Client: The target is peptide methionine sulfoxide reductase MsrA, an enzyme that repairs oxidized methionine. What site are we considering for this 73-residue minibinder?

Target sequence: MSGIDSFLVVIKLNENYQRGIEGHELKKATFAAGCFWGVEAAFRDLEGVISTAVGYTGGSTTNPTYEEVCTDRTGHAEAVEVVYDPKVVSFEELLDLFWSIHDPTTMNRQGPDVGSQYRSAIFFHDPEQEAEARAKMERLQSSGLYRREIVTEIVPASGFYRAEEYHQQYFEKHGRRSCRIW

Starting binder: DEEDLYQQMIPFLLFHAKLRERLAEAEAAAAREGTEEARARVRRLARQARRYYELHGPSFAEQLEEIRRQRRQ

Modelled complex:
């Protein structure tokens, strides 16, 4: 193999390196569907999800603690922020999982968990997410699947406050447990 | 009540069916292609479907039995 051939390989590798750096984009999605321990676990199992964090969002206070959120005076929901690769999993697929893991017909509660912190909500990060969420919700509502109105809140994403570290990846740290869908 | 439980099971069953369908499609693709990449995707999708069921399925069974127990009282 001549020195000219080696030089040409280096030039081609450098061109590919420049393209590779510019071509990767990850996206973010934020969902509230009741207790965020089970919600996070469900999304972490989905192919294409890169990382997750549980936290508080959608309320009026900054840097809330879990205890403050539980007073039901902050307006925050328990939520999961999902970082995903759109080449592997679509936002529509995330919506399919979201509505499959909870009862979206109970205002400000999820099963035995009562309070606005347990509400069903989608905090959209761009107009495309809003449009997809509203279209999917309308299809689900008209499908006859639910006896009651779907009350999922669809609002813009705002400040996301990461919950205390012991809440992160809770089921992975303490063993997987069964969760109620509602 | 038992009817409410069944209504809440429907979204779980529909998504589980979607996972099973995606798995079946991946299995067919792996059979055609014969690549390790295709087989690895089959294993990942199989694990995903199993974990999704483990997360929700046992809870439904337990809650149904509790409702039935309470009705006998």
């Amino acid at each position: 193999m001549s020195g000219i051939d080696s030089f040409l390989v280096v030039i081609k590798l450098n061109e590919n390196y420049q393209r590779g750096i510019e071509g990767h984009e990850l996206k973010k999605a934020t969902f509230a569907a009741g207790c965020f321990w089970g919600v996070e676990a469900a999304f972490r199992d989905l192919e294409g999800v890169i990382s997750t964090a549980v936290g508080y969002t959608g309320g009026s206070t900054t840097n809330p603690t879990y205890e403050e959120v539980c007073t039901d005076r902050t307006g925050h929901a328990e939520a999961v922020e999902v970082v995903y690769d759109p080449k592997v999993v679509s936002f529509e697929e995330l919506l399919d999982l979201f509505w499959s893991i909870h009862d979206p017909t109970t205002m400000n509660r999820q099963g035995p968990d009562v309070g606005s912190q347990y509400r069903s909500a989608i905090f959209f990060h761009d107009p495309e997410q809003e449009a997809e969420a509203r279209a999917k919700m309308e299809r689900l509502q008209s499908s006859g699947l639910y006896r009651r109105e779907i009350v999922t809140e669809i609002v813009p994403a705002s400040g996301f406050y990461r919950a205390e570290e012991y809440h992160q990846q809770y089921f992975e740290k303490h063993g997987r447990r069964s969760c109620r869908i509602w | 009540d038992e009817e409410d439980l069944y209504q809440q099971m429907i979204p779980f069953l529909l998504f589980h069916a979607k996972l099973r369908e995606r798995l079946a499609e991946a299995e067919a693709a792996a059979a055609r292609e014969g690549t390790e990449e295709a087989r690895a995707r089959v294993r990942r999708l199989a694990r995903q479907a199993r974990r999704y069921y483990e997360l929700h399925g046992p809870s439904f069974a337990e809650q149904l039995e509790e409702i039935r127990r309470q009705r006998r009282q």

Consultant: The site spans helices and loops of MsrA. It includes nonpolar residues such as L97, I101 and I181, the acidic D45 and E47, and the basic R147 and R180. Every structure and binding outcome here is a computational prediction, with no assay behind it.

Client: In the first round, say whether the binder substitutions I to T at position 10 and R to V at position 51 raise binding.

Consultant: They don't; they lower predicted binding. Position 10 is in the binder's first helix and 51 in its second. Neither the starting design nor this variant is placed reliably on MsrA, so contacts cannot explain the difference. The starting design is still the current lead.

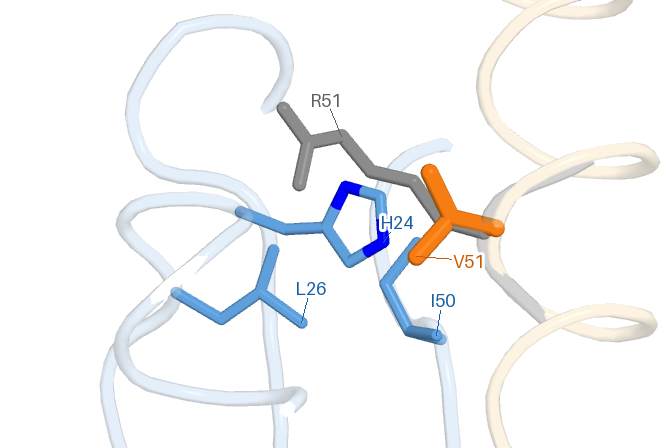
R to V at position 51 near target H24, L26 and I50, with the old binder overlaid on the new pose, the old side chain gray, the new orange and target residues blue. In every panel, a dashed line is a polar contact in that particular model; the text goes by what most predictions agree on, which may be fewer bonds.

Client: How would you classify F to G at position 15 with K to R at position 18?

Consultant: As affinity-reducing, by prediction. Both sit in the first helix, and there is no dependable pose to inspect. Glycine removes a large nonpolar side chain and tends to destabilize helices, which may contribute.

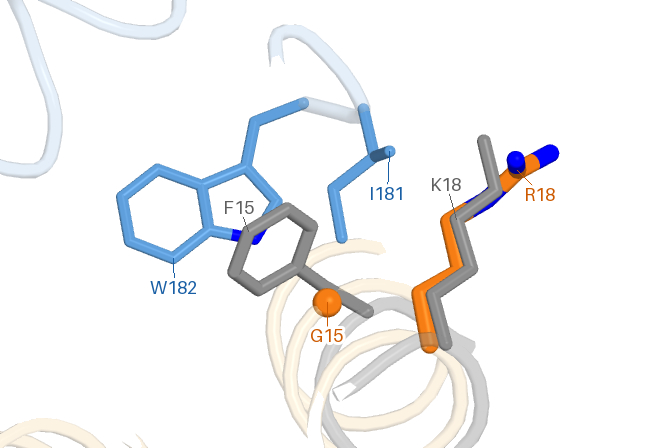
F to G at position 15 and K to R at position 18 near target I181 and W182, with the old binder overlaid on the new pose.

Client: Suppose P to E at position 11 and Q to W at position 48 are introduced. What happens to binding?

Consultant: It is expected to weaken. The first helix loses a proline and the second gains a bulky ring. Replacing proline often helps a helix, but the binder's placement stays uncertain, leaving this result unexplained.

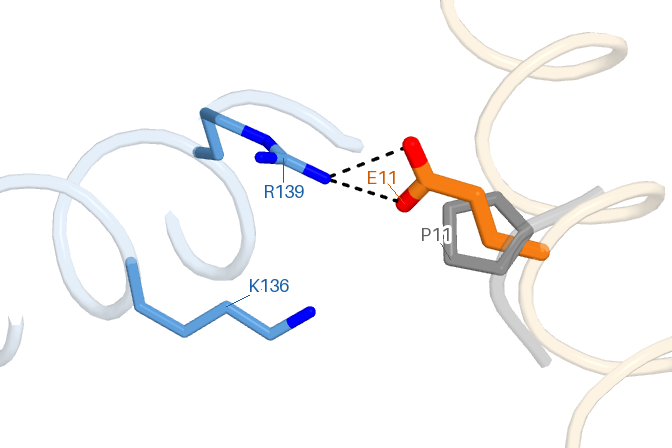
P to E at position 11 near target K136 and R139, with the old binder overlaid on the new pose.

Client: Should R to D at position 44 with L to M at position 45 be avoided?

Consultant: Yes, computed binding drops. The pair reverses a charge on the second helix and makes its nonpolar neighbor more flexible. There are no trustworthy contacts to show which matters.

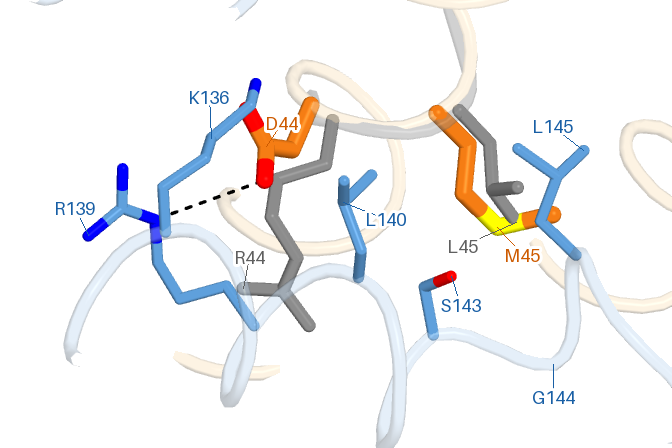
R to D at position 44 and L to M at position 45 near target R139, L140 and L145, with the old binder overlaid on the new pose.

Client: Assume F to R at position 15 and F to I at position 60. Is binding predicted to drop?

Consultant: Yes, it is predicted to drop. Each helix gives up an aromatic ring, but without a settled pose I cannot trace the decline to either one.

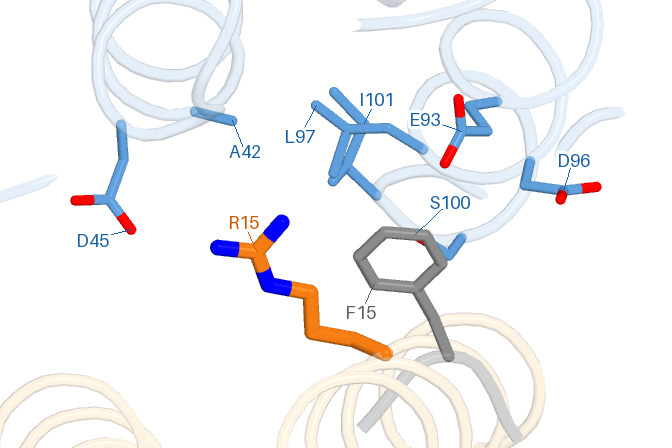
F to R at position 15, with target D96, L97 and S100.

Client: Does Q to E at position 48 with H to F at position 56 raise binding?

Consultant: It doesn't; modelled binding falls. The second helix gains a negative charge and a more hydrophobic ring. The docking remains too uncertain to supply a reason, and the starting design stays the current lead.

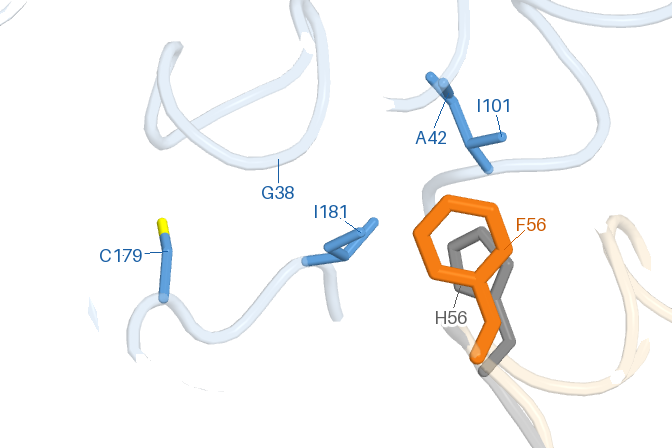
H to F at position 56, with target A42, I101, C179 and I181.

Client: Classify H to F at position 56 paired with Q to D at position 63.

Consultant: Strongly affinity-enhancing, in the prediction. The binder now has a well-defined pose, with both second-helix residues at the interface. F56 nestles against target A42, I101, C179 and I181, a nonpolar patch suited to a phenyl ring. D63 forms a salt bridge with target R180, and both touches and hydrogen-bonds to target W182.

F56 also appears in the previous round, so it does not guarantee a gain. D63 may supply needed attraction, the binder's E48 may have been repelled by target D45 and E47, or both. F56 and D63 carry forward in the current lead.

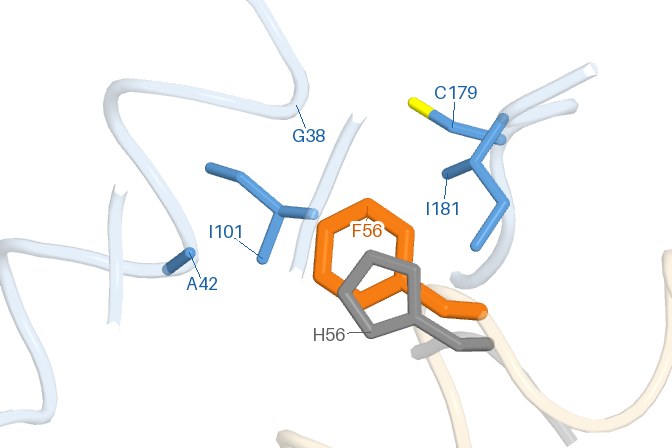
H to F at position 56, with target G38, A42, I101, C179 and I181.

Client: What would happen with I to Q at position 10 and F to Y at position 60?

Consultant: Predicted binding weakens. Q10 rests against target L145 as I10 does, and Y60 keeps the contact of F60 with target I181. Elsewhere, binder P11 shifts from target L145 to Y146, binder E3 loses its contact with target R147, and binder R44 gains a salt bridge with target E47. Both substitutions add polarity against nonpolar partners, a plausible cost, though the contacts are not decisive.

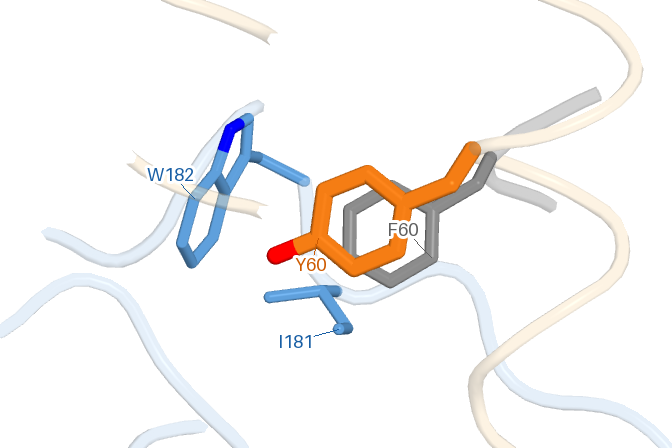
F to Y at position 60, with target I181 and W182.

Client: Should I avoid F to L at position 15 together with L to E at position 55?

Consultant: Yes, computed binding drops sharply, and the pose becomes unreliable. In the current lead, F15 lies against target D96, L97 and S100. L55 contacts target A41, A42 and F171, while its backbone hydrogen-bonds to the target backbone at R177 and C179. Leucine may fill the ring's space poorly, and glutamate would bring charge into nonpolar surroundings. Either could be responsible.

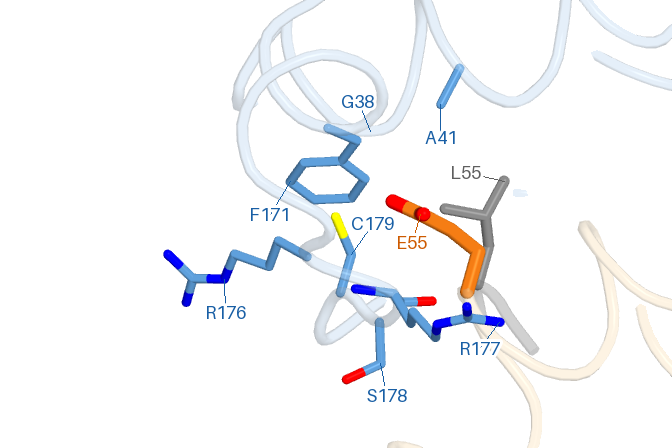
L to E at position 55 near target A41, F171, R177 and C179, with the variant overlaid on the earlier design's pose.

Client: Assume R to N at position 47 and Q to M at position 48. Does predicted binding fall?

Consultant: Yes, it is predicted to fall. Binder R47 forms a salt bridge with target D45, whereas N47 makes no lasting contact. M48 keeps the contacts of Q48 with target D45 and L46 and adds E47. The lost bridge may matter, or methionine may suit this acidic edge less well than a polar amide does. A new bridge from binder R22 to target E47 apparently does not compensate.

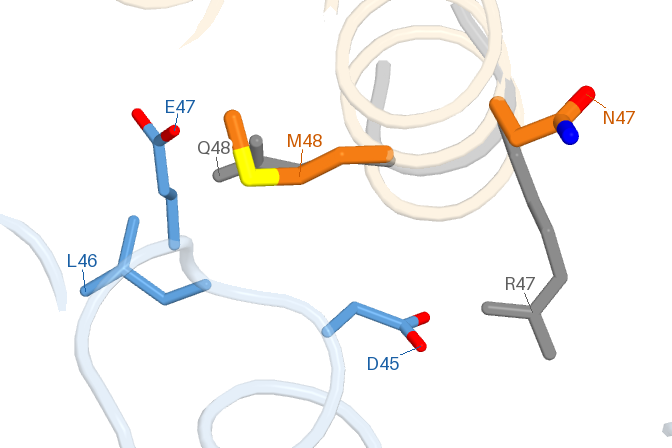
R to N at position 47 and Q to M at position 48, with target D45, L46 and E47.

Client: Say whether F to I at position 15 with R to K at position 41 raises binding.

Consultant: It doesn't; it greatly lowers predicted binding and leaves no credible pose. In the current lead, R41 pairs with target E47, and lysine keeps that positive charge with less reach. Isoleucine replaces the flat ring lying on target L97 and its neighbors with a smaller, branched group. I suspect the ring's loss, but the two effects are not separated.

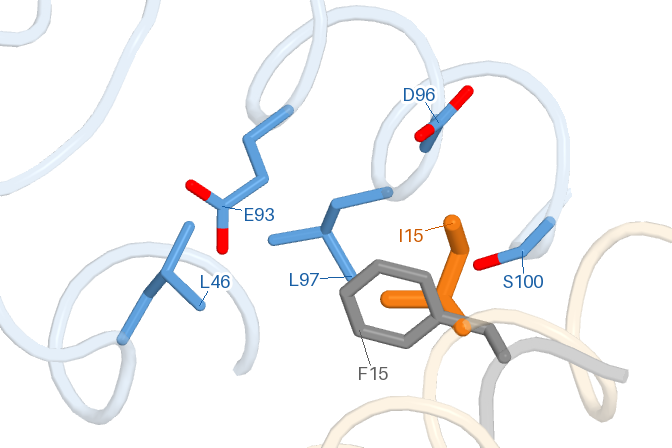
F to I at position 15 near target D96, L97 and S100, with the variant overlaid on the earlier design's pose.

Client: How does Q to R at position 7 with R to G at position 47 classify?

Consultant: As affinity-enhancing, by computation. In the first helix, Q7 touches target Y146 and hydrogen-bonds to the backbone of R147. R7 instead bonds to the target backbone at G144 and L145 and lies along L145 and R147. Arginine is a good donor to backbone carbonyls, which may outweigh the like charge of target R147 nearby.

G47 only grazes target D45, so the old salt bridge is dispensable here, while binder Q48 gains a hydrogen bond to the backbone of target E47. Neither substitution earns sole credit, and both join the current lead.

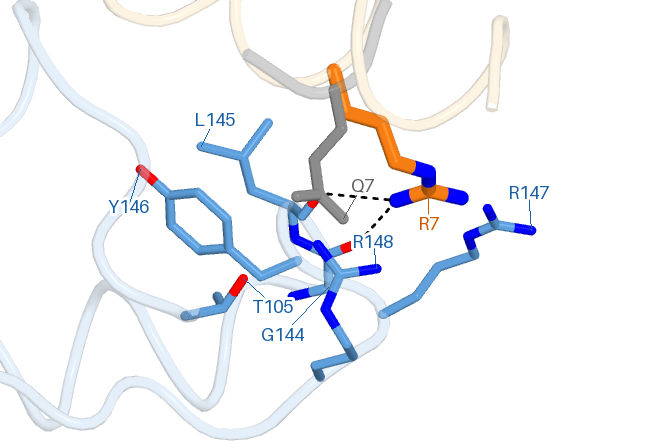
Q to R at position 7, with target G144, L145, Y146 and R147.

Client: Suppose Q to R at position 8 and Y to L at position 52 come next. What happens?

Consultant: Binding is expected to weaken. Binder Q8 hydrogen-bonds to the backbone of target H102. R8 trades that for a salt bridge with target D103, but approaches the positive R148. Binder Y52 presses on target L97 and hydrogen-bonds to S100, whereas L52 only brushes A42, L97 and I101. Binder R7 and L55 also each lose a bond to the target backbone. The smaller side chain and missing hydroxyl at 52 are a plausible cause.

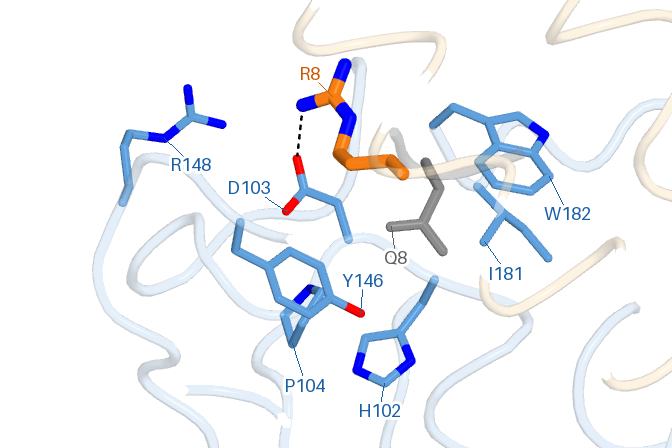
Q to R at position 8, with target H102, D103, R148 and W182.

Client: Is F to L at position 15 with F to Y at position 60 something to avoid?

Consultant: Yes, modelled binding falls steeply and the binder has no clear placement. In the current lead, F15 touches target L46, D96, L97 and S100, and F60 touches target I181. The earlier Y60 variant keeps its pose, while both L15 variants lose theirs. That points toward position 15, although it is never changed alone.

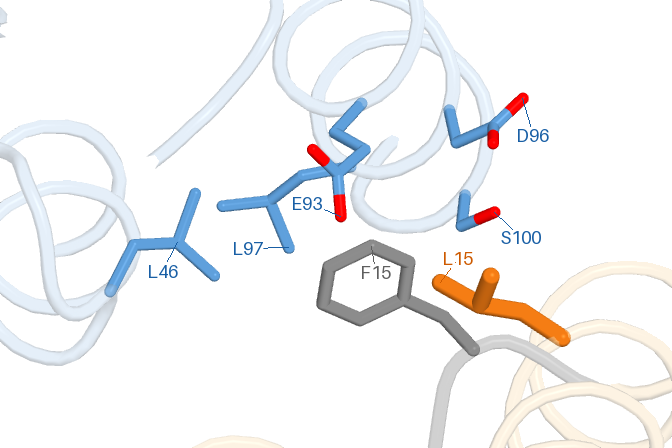
F to L at position 15, with target L46, D96, L97 and S100.

Client: Assume Q to N at position 8 and Q to K at position 48. Is a drop predicted?

Consultant: Yes, a large drop is predicted, with no reliable pose. The two glutamines hydrogen-bond to the target backbone, Q8 at H102 and Q48 at E47. Asparagine may be too short to reach, and lysine may not reproduce the amide's geometry despite the acidic surroundings. Neither idea can be checked against new contacts.

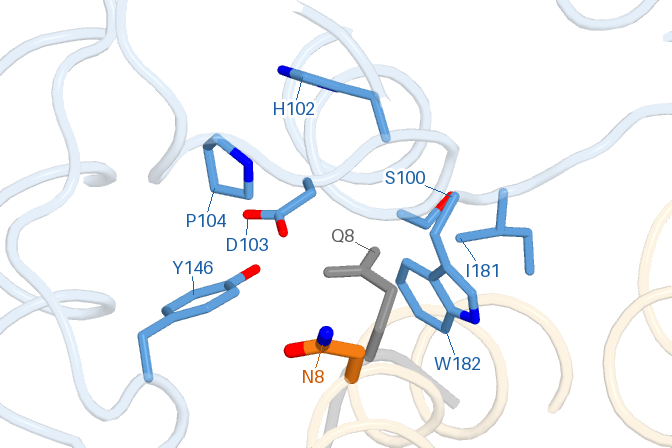
Q to N at position 8, with target H102, D103 and P104.

Client: Does Q to R at position 8 with D to E at position 63 raise binding?

Consultant: It doesn't; predicted binding is about flat, so the current lead stands. R8 again exchanges the bond to target H102 for a salt bridge with D103, close to the like-charged R148. E63 preserves the contacts of D63 with target R180 and W182. Some hydrogen bonds disappear elsewhere, so gains and losses may cancel. The tolerance of R8 here suggests that L52 is the greater liability in the earlier pairing.

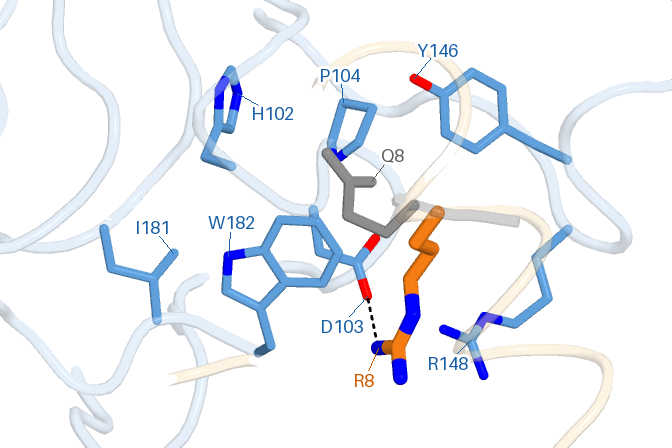
Q to R at position 8, with target D103, Y146, R148 and W182.

Client: Which design comes out best overall?

Consultant: The one carrying Q to R at position 7, R to G at position 47, H to F at position 56 and Q to D at position 63. It is predicted to bind far better than the start, with a confidently modelled interface.

Final binder: DEEDLYRQMIPFLLFHAKLRERLAEAEAAAAREGTEEARARVRRLAGQARRYYELFGPSFAEDLEEIRRQRRQ

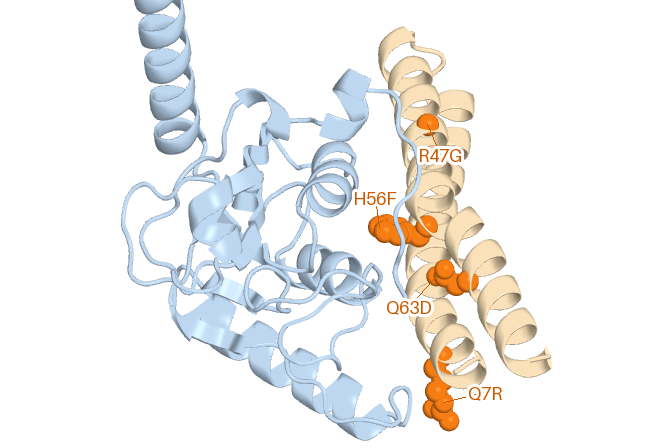
The whole final complex, with the target pale blue, the binder pale orange and side chains that differ from the start as orange spheres.

Client: So what does this target want from a binder?

Consultant: The predictions favor a largely aromatic center: binder F15 and Y52 against target L97 and S100, F56 against I101, C179 and I181, and F60 against I181. Binder L55 adds a nonpolar side chain and backbone pairing with the target loop at R177 and C179.

Around that center, they favor complementary charges. Binder D1, E3 and D4 meet the target's R147 and R148 patch, and an acid at 63 meets R180. Binder R22, R41 and R51 face the target's acidic D45, E47 and E93. Binder R7, Q8 and Q48 supply long polar side chains that reach the target backbone, while position 47 needs no salt bridge.

They disfavor replacing F15, shrinking Y52 or Q8, charging L55, adding polarity at 10 and 60, and exchanging Q48. Each of those cautions is inferred from paired substitutions, and keeping F15 is among the best supported.